Designing a minibinder against an HTH hxlR-type domain

How can a small helical protein cover exposed hydrophobic side chains without stranding the polar groups beside them? Burying hydrocarbon is generally favorable, but an amide or a charge that loses its water needs a new partner. Our target, an HTH hxlR-type domain-containing protein from Nitrososphaerota, presents both kinds of chemistry on one largely helical surface.

Target sequence: MDDGDFVIFLRMLSKKGFLETLFHINDKKDVHYNELQKYLMKKKIVSSQASVTIILNGLTNLGLLDRFIIDGKPPRTSYSISKAGKSVLTQLSNLKKTL

Starting binder, 88 residues: NKKKEFKELLKIAKKKMKKITKKLLKEVDDKKKKKKIIKKGKEVIDQLEDIVEEAADDDDVDEDDLQDFLFDLVRLSSFKLRKIVKKQ

The predicted pose of the binder on its target:
Amino acid sequence: MDDGDFVIFLRMLSKKGFLETLFHINDKKDVHYNELQKYLMKKKIVSSQASVTIILNGLTNLGLLDRFIIDGKPPRTSYSISKAGKSVLTQLSNLKKTL
Amino acid sequence: NKKKEFKELLKIAKKKMKKITKKLLKEVDDKKKKKKIIKKGKEVIDQLEDIVEEAADDDDVDEDDLQDFLFDLVRLSSFKLRKIVKKQ
């Protein structure tokens, strides 16, 4: 990843609710969309359902979440932290300790 | 009208993403790489549609913030697709 791509990555990751959501999914392992929506709104991390969708699609696009469909009626979307997502959180936690 | 503006943003973002995908497909002869690029391009299109669909029904979503997010998402997706092109 070159410097320009890295700056855009950091810009997207720094948006409201992104890191908090990533940390939450890392703690919970596999989380359904509805559970994430309830948690994020209860904790006032987001104020709307559109923000939940924006964050989850953004984090998945960054490669930090794995998205999968659980069969059923209706099918349910689930998220787990990716290997890259765990690595990013570990490095960000170390950075926070340095600052 | 907010819904009209958001649908126009979606149209622009999808057009940008499709143009990038088409350009990169011309640079690749490998059948497996072509399939990967097509699949990833469609995934991004689906992501753009999902985002705008939810945003259009939400009074709190600002048009400028949505535009910036959609264009950043397309740009990061473009970089990821270029990695597929360059991979051995």

At the outset, the binder's second helix lays Q47, I51 and E54 along the target stretch from Q49 to N61. Its third helix sets F69 and L76 against the target's nonpolar I8, F9, M12, F18 and I54, while L73, S77 and K80 of that helix gather around target N61.

Each candidate makes one or two replacements in the baseline, meaning the best design so far. Every structure described here, and every gain, loss or lack of change, is a computed estimate rather than a measurement.

1. A55L/L73T comes out behind the starting design in the prediction. Binder A55 only grazes target A50, and binder L73 rests against target N61; after the change, the model cannot place the binder reliably. Leucine may crowd the first site, or threonine may be too short and polar for the second, but the pair does not separate these effects.

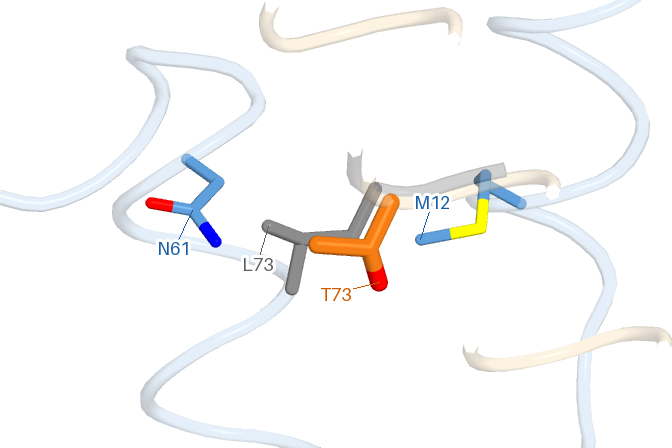
L73T near target M12 and N61, with the old side chain in gray, the new one in orange and target residues in blue. Each close-up shows one of several predicted models, with close polar atoms joined by dashes; the description keeps to bonds found in a majority of the models.

2. D60I is a predicted loss. The aspartate lies in a binder loop and just brushes target S47, and the candidate has no dependable bound arrangement. So faint a contact does not explain the result, although aspartate often suits exposed loops better than isoleucine does.

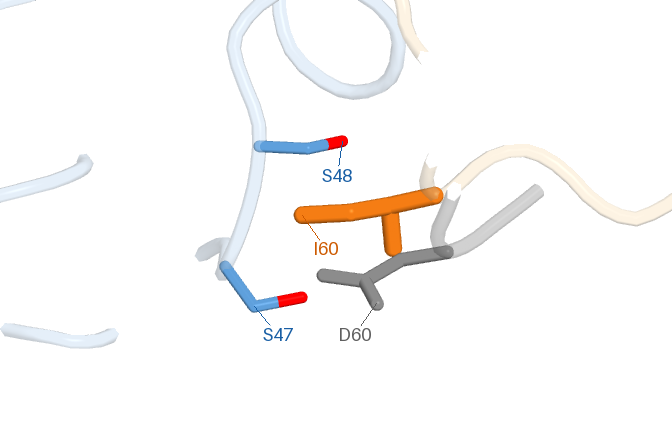
D60I beside target S47 and S48.

3. D46L/K80R comes out ahead in the prediction and becomes the baseline. Binder position 46 makes no lasting target contact with either side chain. At position 80, lysine hydrogen-bonds to the backbone of target N61 and L62; arginine keeps the first bond and lies against both residues. Elsewhere, binder Q47 gains packing against target N61, and binder D50 a hydrogen bond to target N57. Neither replacement can be credited alone.

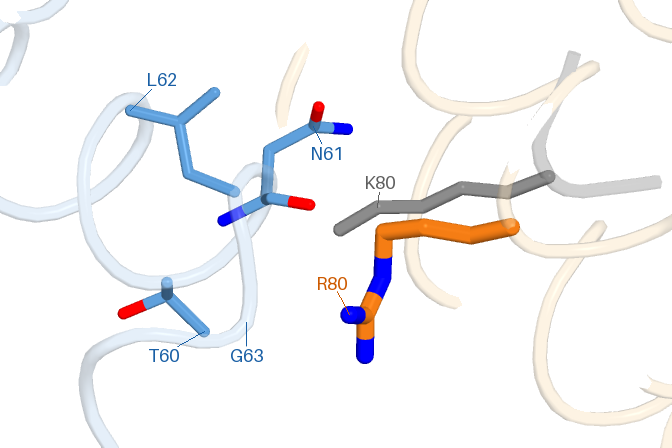
K80R with target T60, N61, L62 and G63.

4. R80T is predicted to be damaging. Threonine scarcely reaches target N61, giving up arginine's backbone hydrogen bond and its contact with target L62, and binder Q47 also loses its packing against N61. This position apparently needs a hydrogen-bond donor at the end of a long side chain.

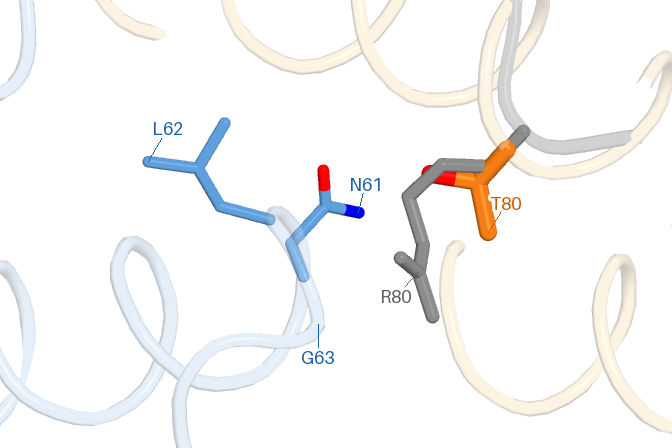
R80T facing target N61, L62 and G63.

5. With D50N/V61E, the design is less likely to bind, by the model. Binder position 50 trades its hydrogen bond to target N57 for a glancing contact with T53. In the binder loop, position 61 shifts from skimming target A50 to skimming S51 and I54. The lost bond may matter, as may a new charge without a partner.

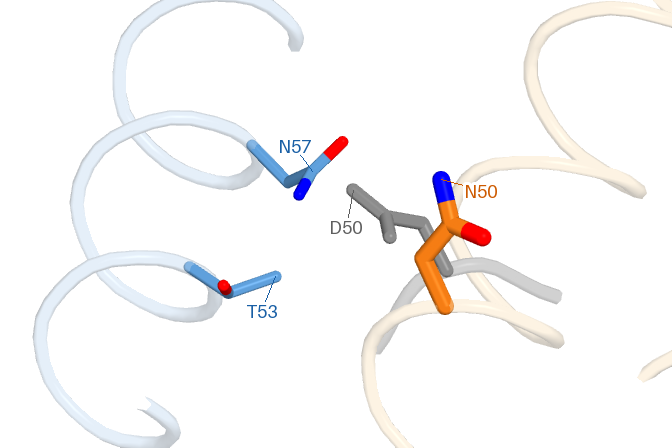
D50N near target T53 and N57.

6. D50T/I51V gives a predicted loss. In the baseline, binder D50 hydrogen-bonds to target N57, and binder I51 nestles against target I54 and N57. The candidate yields no trustworthy complex, so we can only infer that removing the carboxylate, trimming the hydrophobic side chain, or both, spoils the fit of the second helix.

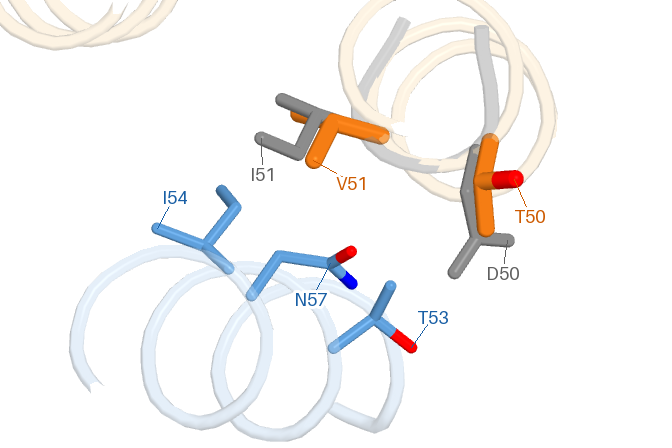
D50T/I51V with target T53, I54 and N57.

7. L73E falls far behind in the prediction. Leucine lies against target N61, whereas glutamate leaves the binder without a convincing placement. The likely cost is forcing a carboxylate into a sheltered spot with no positive charge to compensate.

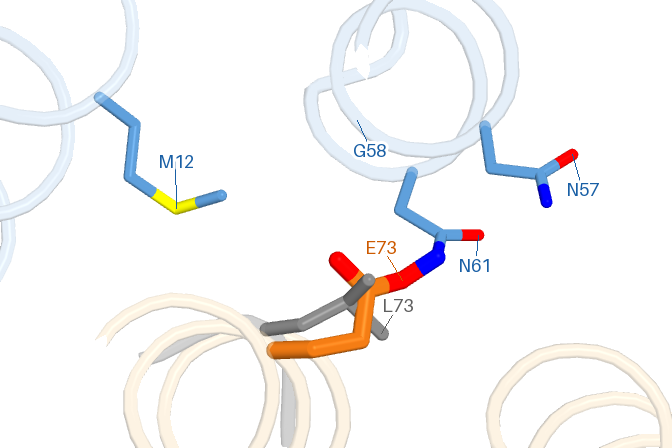
L73E among target M12, N57, G58 and N61.

8. L73V is predicted to be damaging. Valine preserves the nonpolar character of the leucine that meets target N61, yet no reliable complex emerges. Hydrophobicity alone seems insufficient: valine is shorter, and branching next to the backbone makes it less comfortable in a helix.

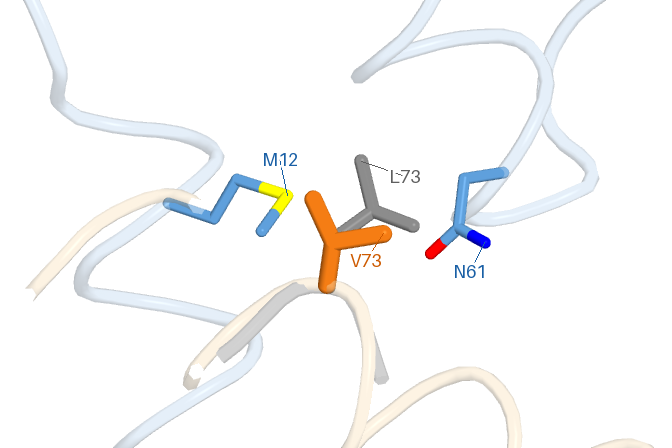
L73V beside target M12 and N61.

9. L73M brings a predicted gain and is carried forward. Methionine retains the contact with target N61 and also reaches target M12. Binder E54 picks up packing against target Q49, and binder R80 a hydrogen bond to the backbone of target L62. A long, flexible, nonpolar chain plausibly fits here better than a shorter or charged one.

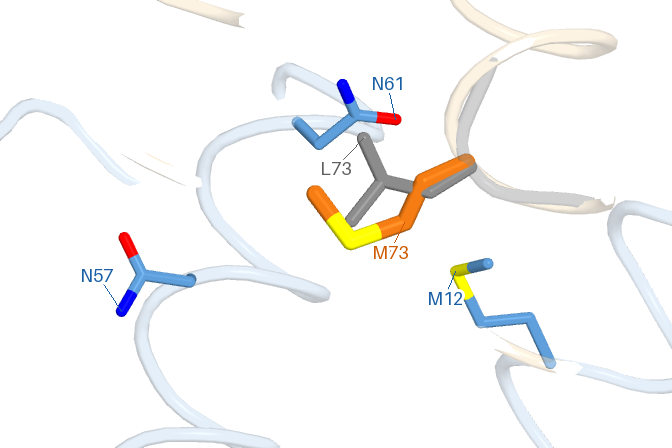
L73M with target M12, N57 and N61.

10. D50N/R75E comes out behind in the prediction. This time binder N50 keeps the hydrogen bond to target N57, though it loses aspartate's packing against T53. Binder position 75 still touches target I8, but its salt bridge with target D5 becomes a close approach of two negative charges. Binder R80 also loses its bond to target L62. Repulsion is a reasonable suspect, although R75E is not tested alone.

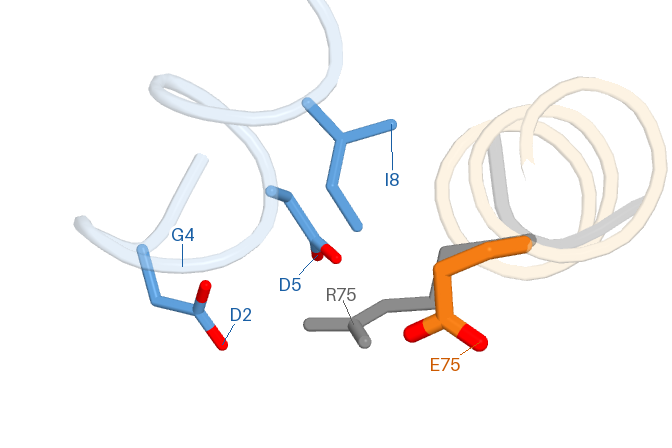
R75E near target D2, G4, D5 and I8.

11. I51T produces a large predicted loss. Isoleucine's packing against target I54 and N57 gives way to a hydrogen bond with N57. Among other shifts, binder Q47 loses its hydrogen bond to target N61 while gaining one to N57, and binder M73 parts from target M12. New hydrogen bonds, it seems, need not repay the loss of well-fitted hydrocarbon.

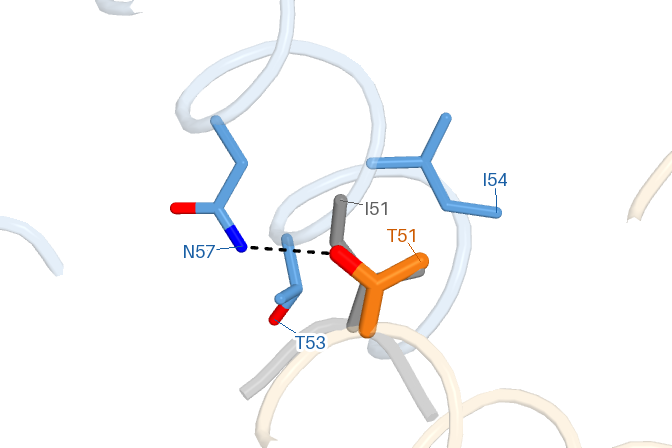
I51T against target T53, I54 and N57.

12. M73H makes the design far less likely to bind, by the model. Methionine touches target M12 and N61, but with histidine the binder's position is uncertain. A rigid, polar ring probably cannot adapt to a space that accepts leucine and methionine.

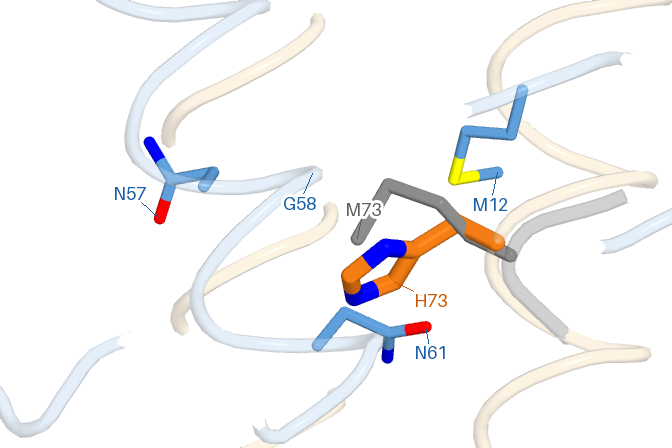
M73H, with the candidate laid onto the earlier design's pose, near target M12, N57, G58 and N61.

13. Q47T/R80L is predicted to be severely damaging. In the baseline, binder Q47 hydrogen-bonds to target N61, and binder R80 to the backbone of target N61 and L62. The candidate has no credible docked structure. Threonine has less reach than glutamine and leucine's side chain cannot donate a hydrogen bond, so both attachments may fail together.

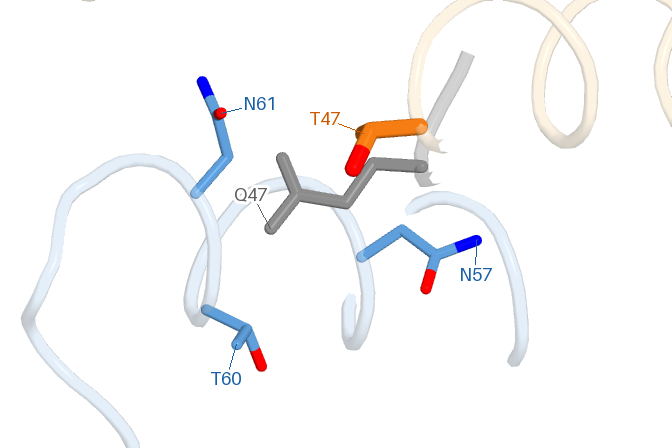
Q47T beside target N57, T60 and N61.

14. L76M comes out far ahead in the prediction and enters the baseline. Both side chains touch the same target residues: I8, F9, M12 and L62. Around them, binder D72 gains contact with target M12 and binder F79 with target D5. Meanwhile, binder D50 loses its bond to target N57, binder M73 its contact with target M12, and binder R80 its bond to target L62. These exchanges do not explain so large an effect; perhaps methionine molds itself better to the hydrophobic patch.

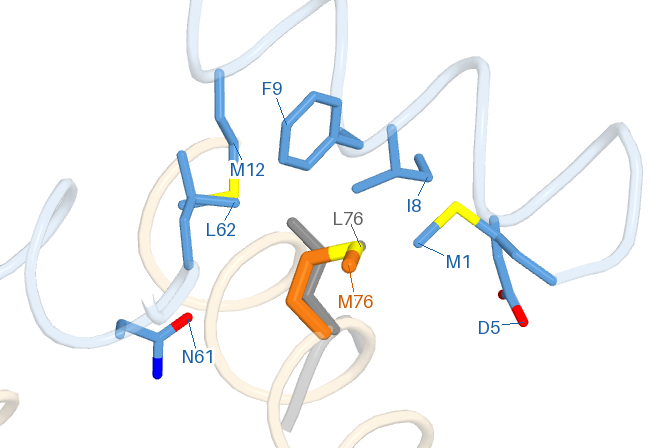
L76M among target M1, D5, I8, F9, M12, N61 and L62.

15. E43S/Q47N is a large predicted loss. Binder position 43 has no persistent target contact before or after. At position 47, asparagine stays against target N57 and hydrogen-bonds to N57 and R67, but abandons N61. Binder R75 and M76 add contacts with target G4 and D5, respectively. Shortening the amide side chain by one carbon may sacrifice a partner worth more than these additions.

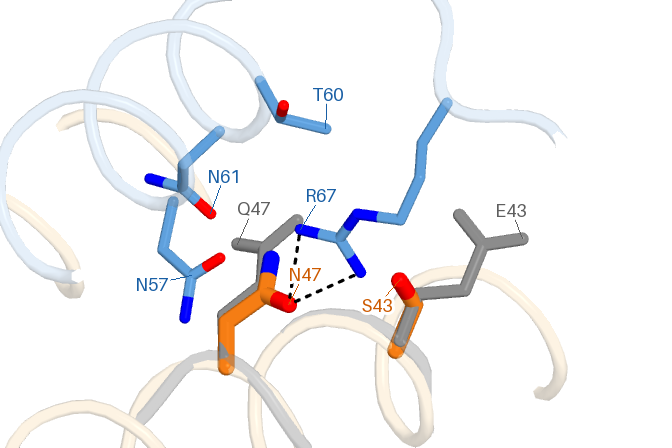
E43S/Q47N with target N57, T60, N61 and R67.

16. D50E/F79S is more likely to bind, by the model, and both replacements are kept. Binder D50 has only marginal contacts in the baseline, whereas the longer glutamate hydrogen-bonds to target N57 and forms a salt bridge with target R67. Serine gives up phenylalanine's contact with target M1, but stays against target D5 and hydrogen-bonds to it. Binder Q47 adds a backbone hydrogen bond to target N57, and binder I51 reaches target T53. Either replacement, or both, could be responsible.

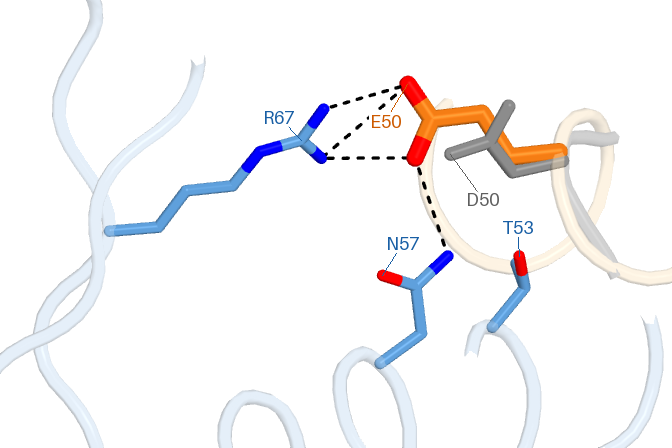
D50E facing target T53, N57 and R67.

17. K7E/Q47N comes out behind in the prediction. Position 7, in the binder's first helix, holds no stable contact with the target in either form. Asparagine at binder position 47 again exchanges target N61 for R67. Seeing the same exchange in two losses strengthens the case for glutamine, without excluding an effect of K7E.

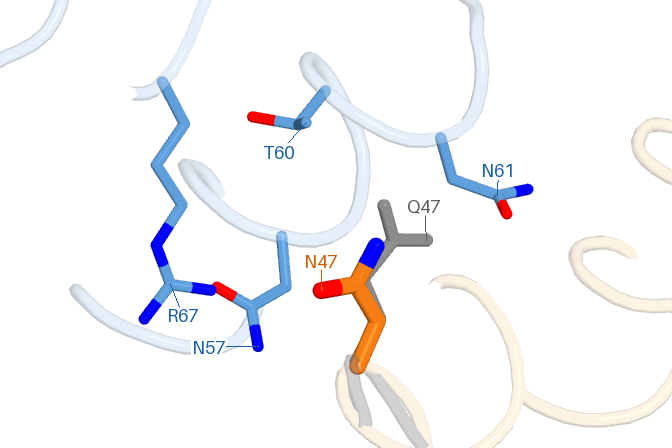
Q47N near target N57, T60, N61 and R67.

18. E43S is predicted to be tolerated, with essentially no change, and the baseline stays as it is. Neither side chain engages the target consistently. This points to Q47N as the likelier cause of the loss in candidate 15, although the baseline has changed since then.

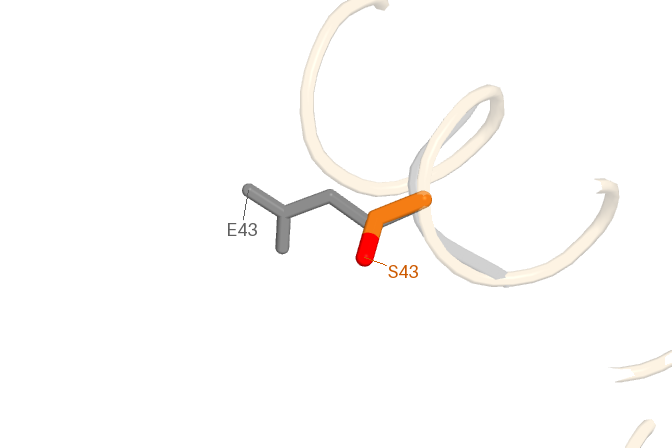
E43S, with no target residue close enough to be drawn.

The best design overall is candidate 16, which carries D46L/D50E/L73M/L76M/F79S/K80R. It comes out far ahead of the start in the prediction, and its interface is modelled with confidence.

Final sequence: NKKKEFKELLKIAKKKMKKITKKLLKEVDDKKKKKKIIKKGKEVILQLEEIVEEAADDDDVDEDDLQDFLFDMVRMSSSRLRKIVKKQ

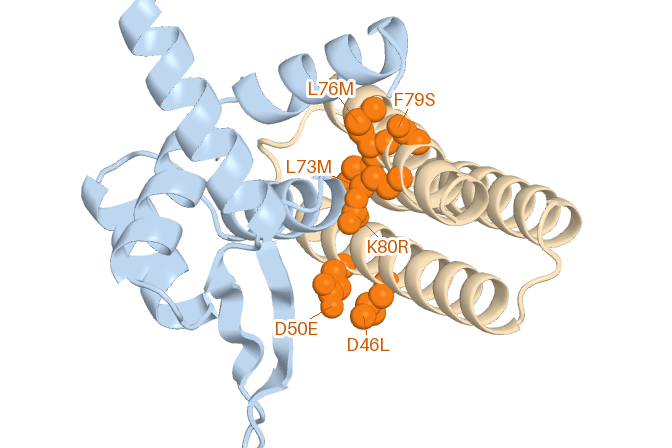
The whole final complex, with the target in pale blue, the binder in pale orange and side chains that differ from the start as orange spheres.

What does this target want from a binder? The predictions favor a nonpolar center with adaptable side chains: methionine at binder position 76 over target I8, F9, M12 and L62, methionine at 73 against target N61, and isoleucine at 51 against target I54. Binder F69 extends this surface, though no candidate tests it.

Around that center, they favor polar side chains with enough reach. Binder Q47 and R80 converge on target N61, binder E50 pairs with target N57 and R67, and binder R75 and S79 meet target D5. Support for these choices comes mostly from paired replacements. Binder E54, D58, D72 and S77 supply further polar contacts that remain untested.

The predictions argue against charged, polar or short branched residues at binder position 73, threonine at 51, shorter side chains at 47 or 80, and isoleucine at loop position 60. A negative charge facing target D5 is probably also best avoided.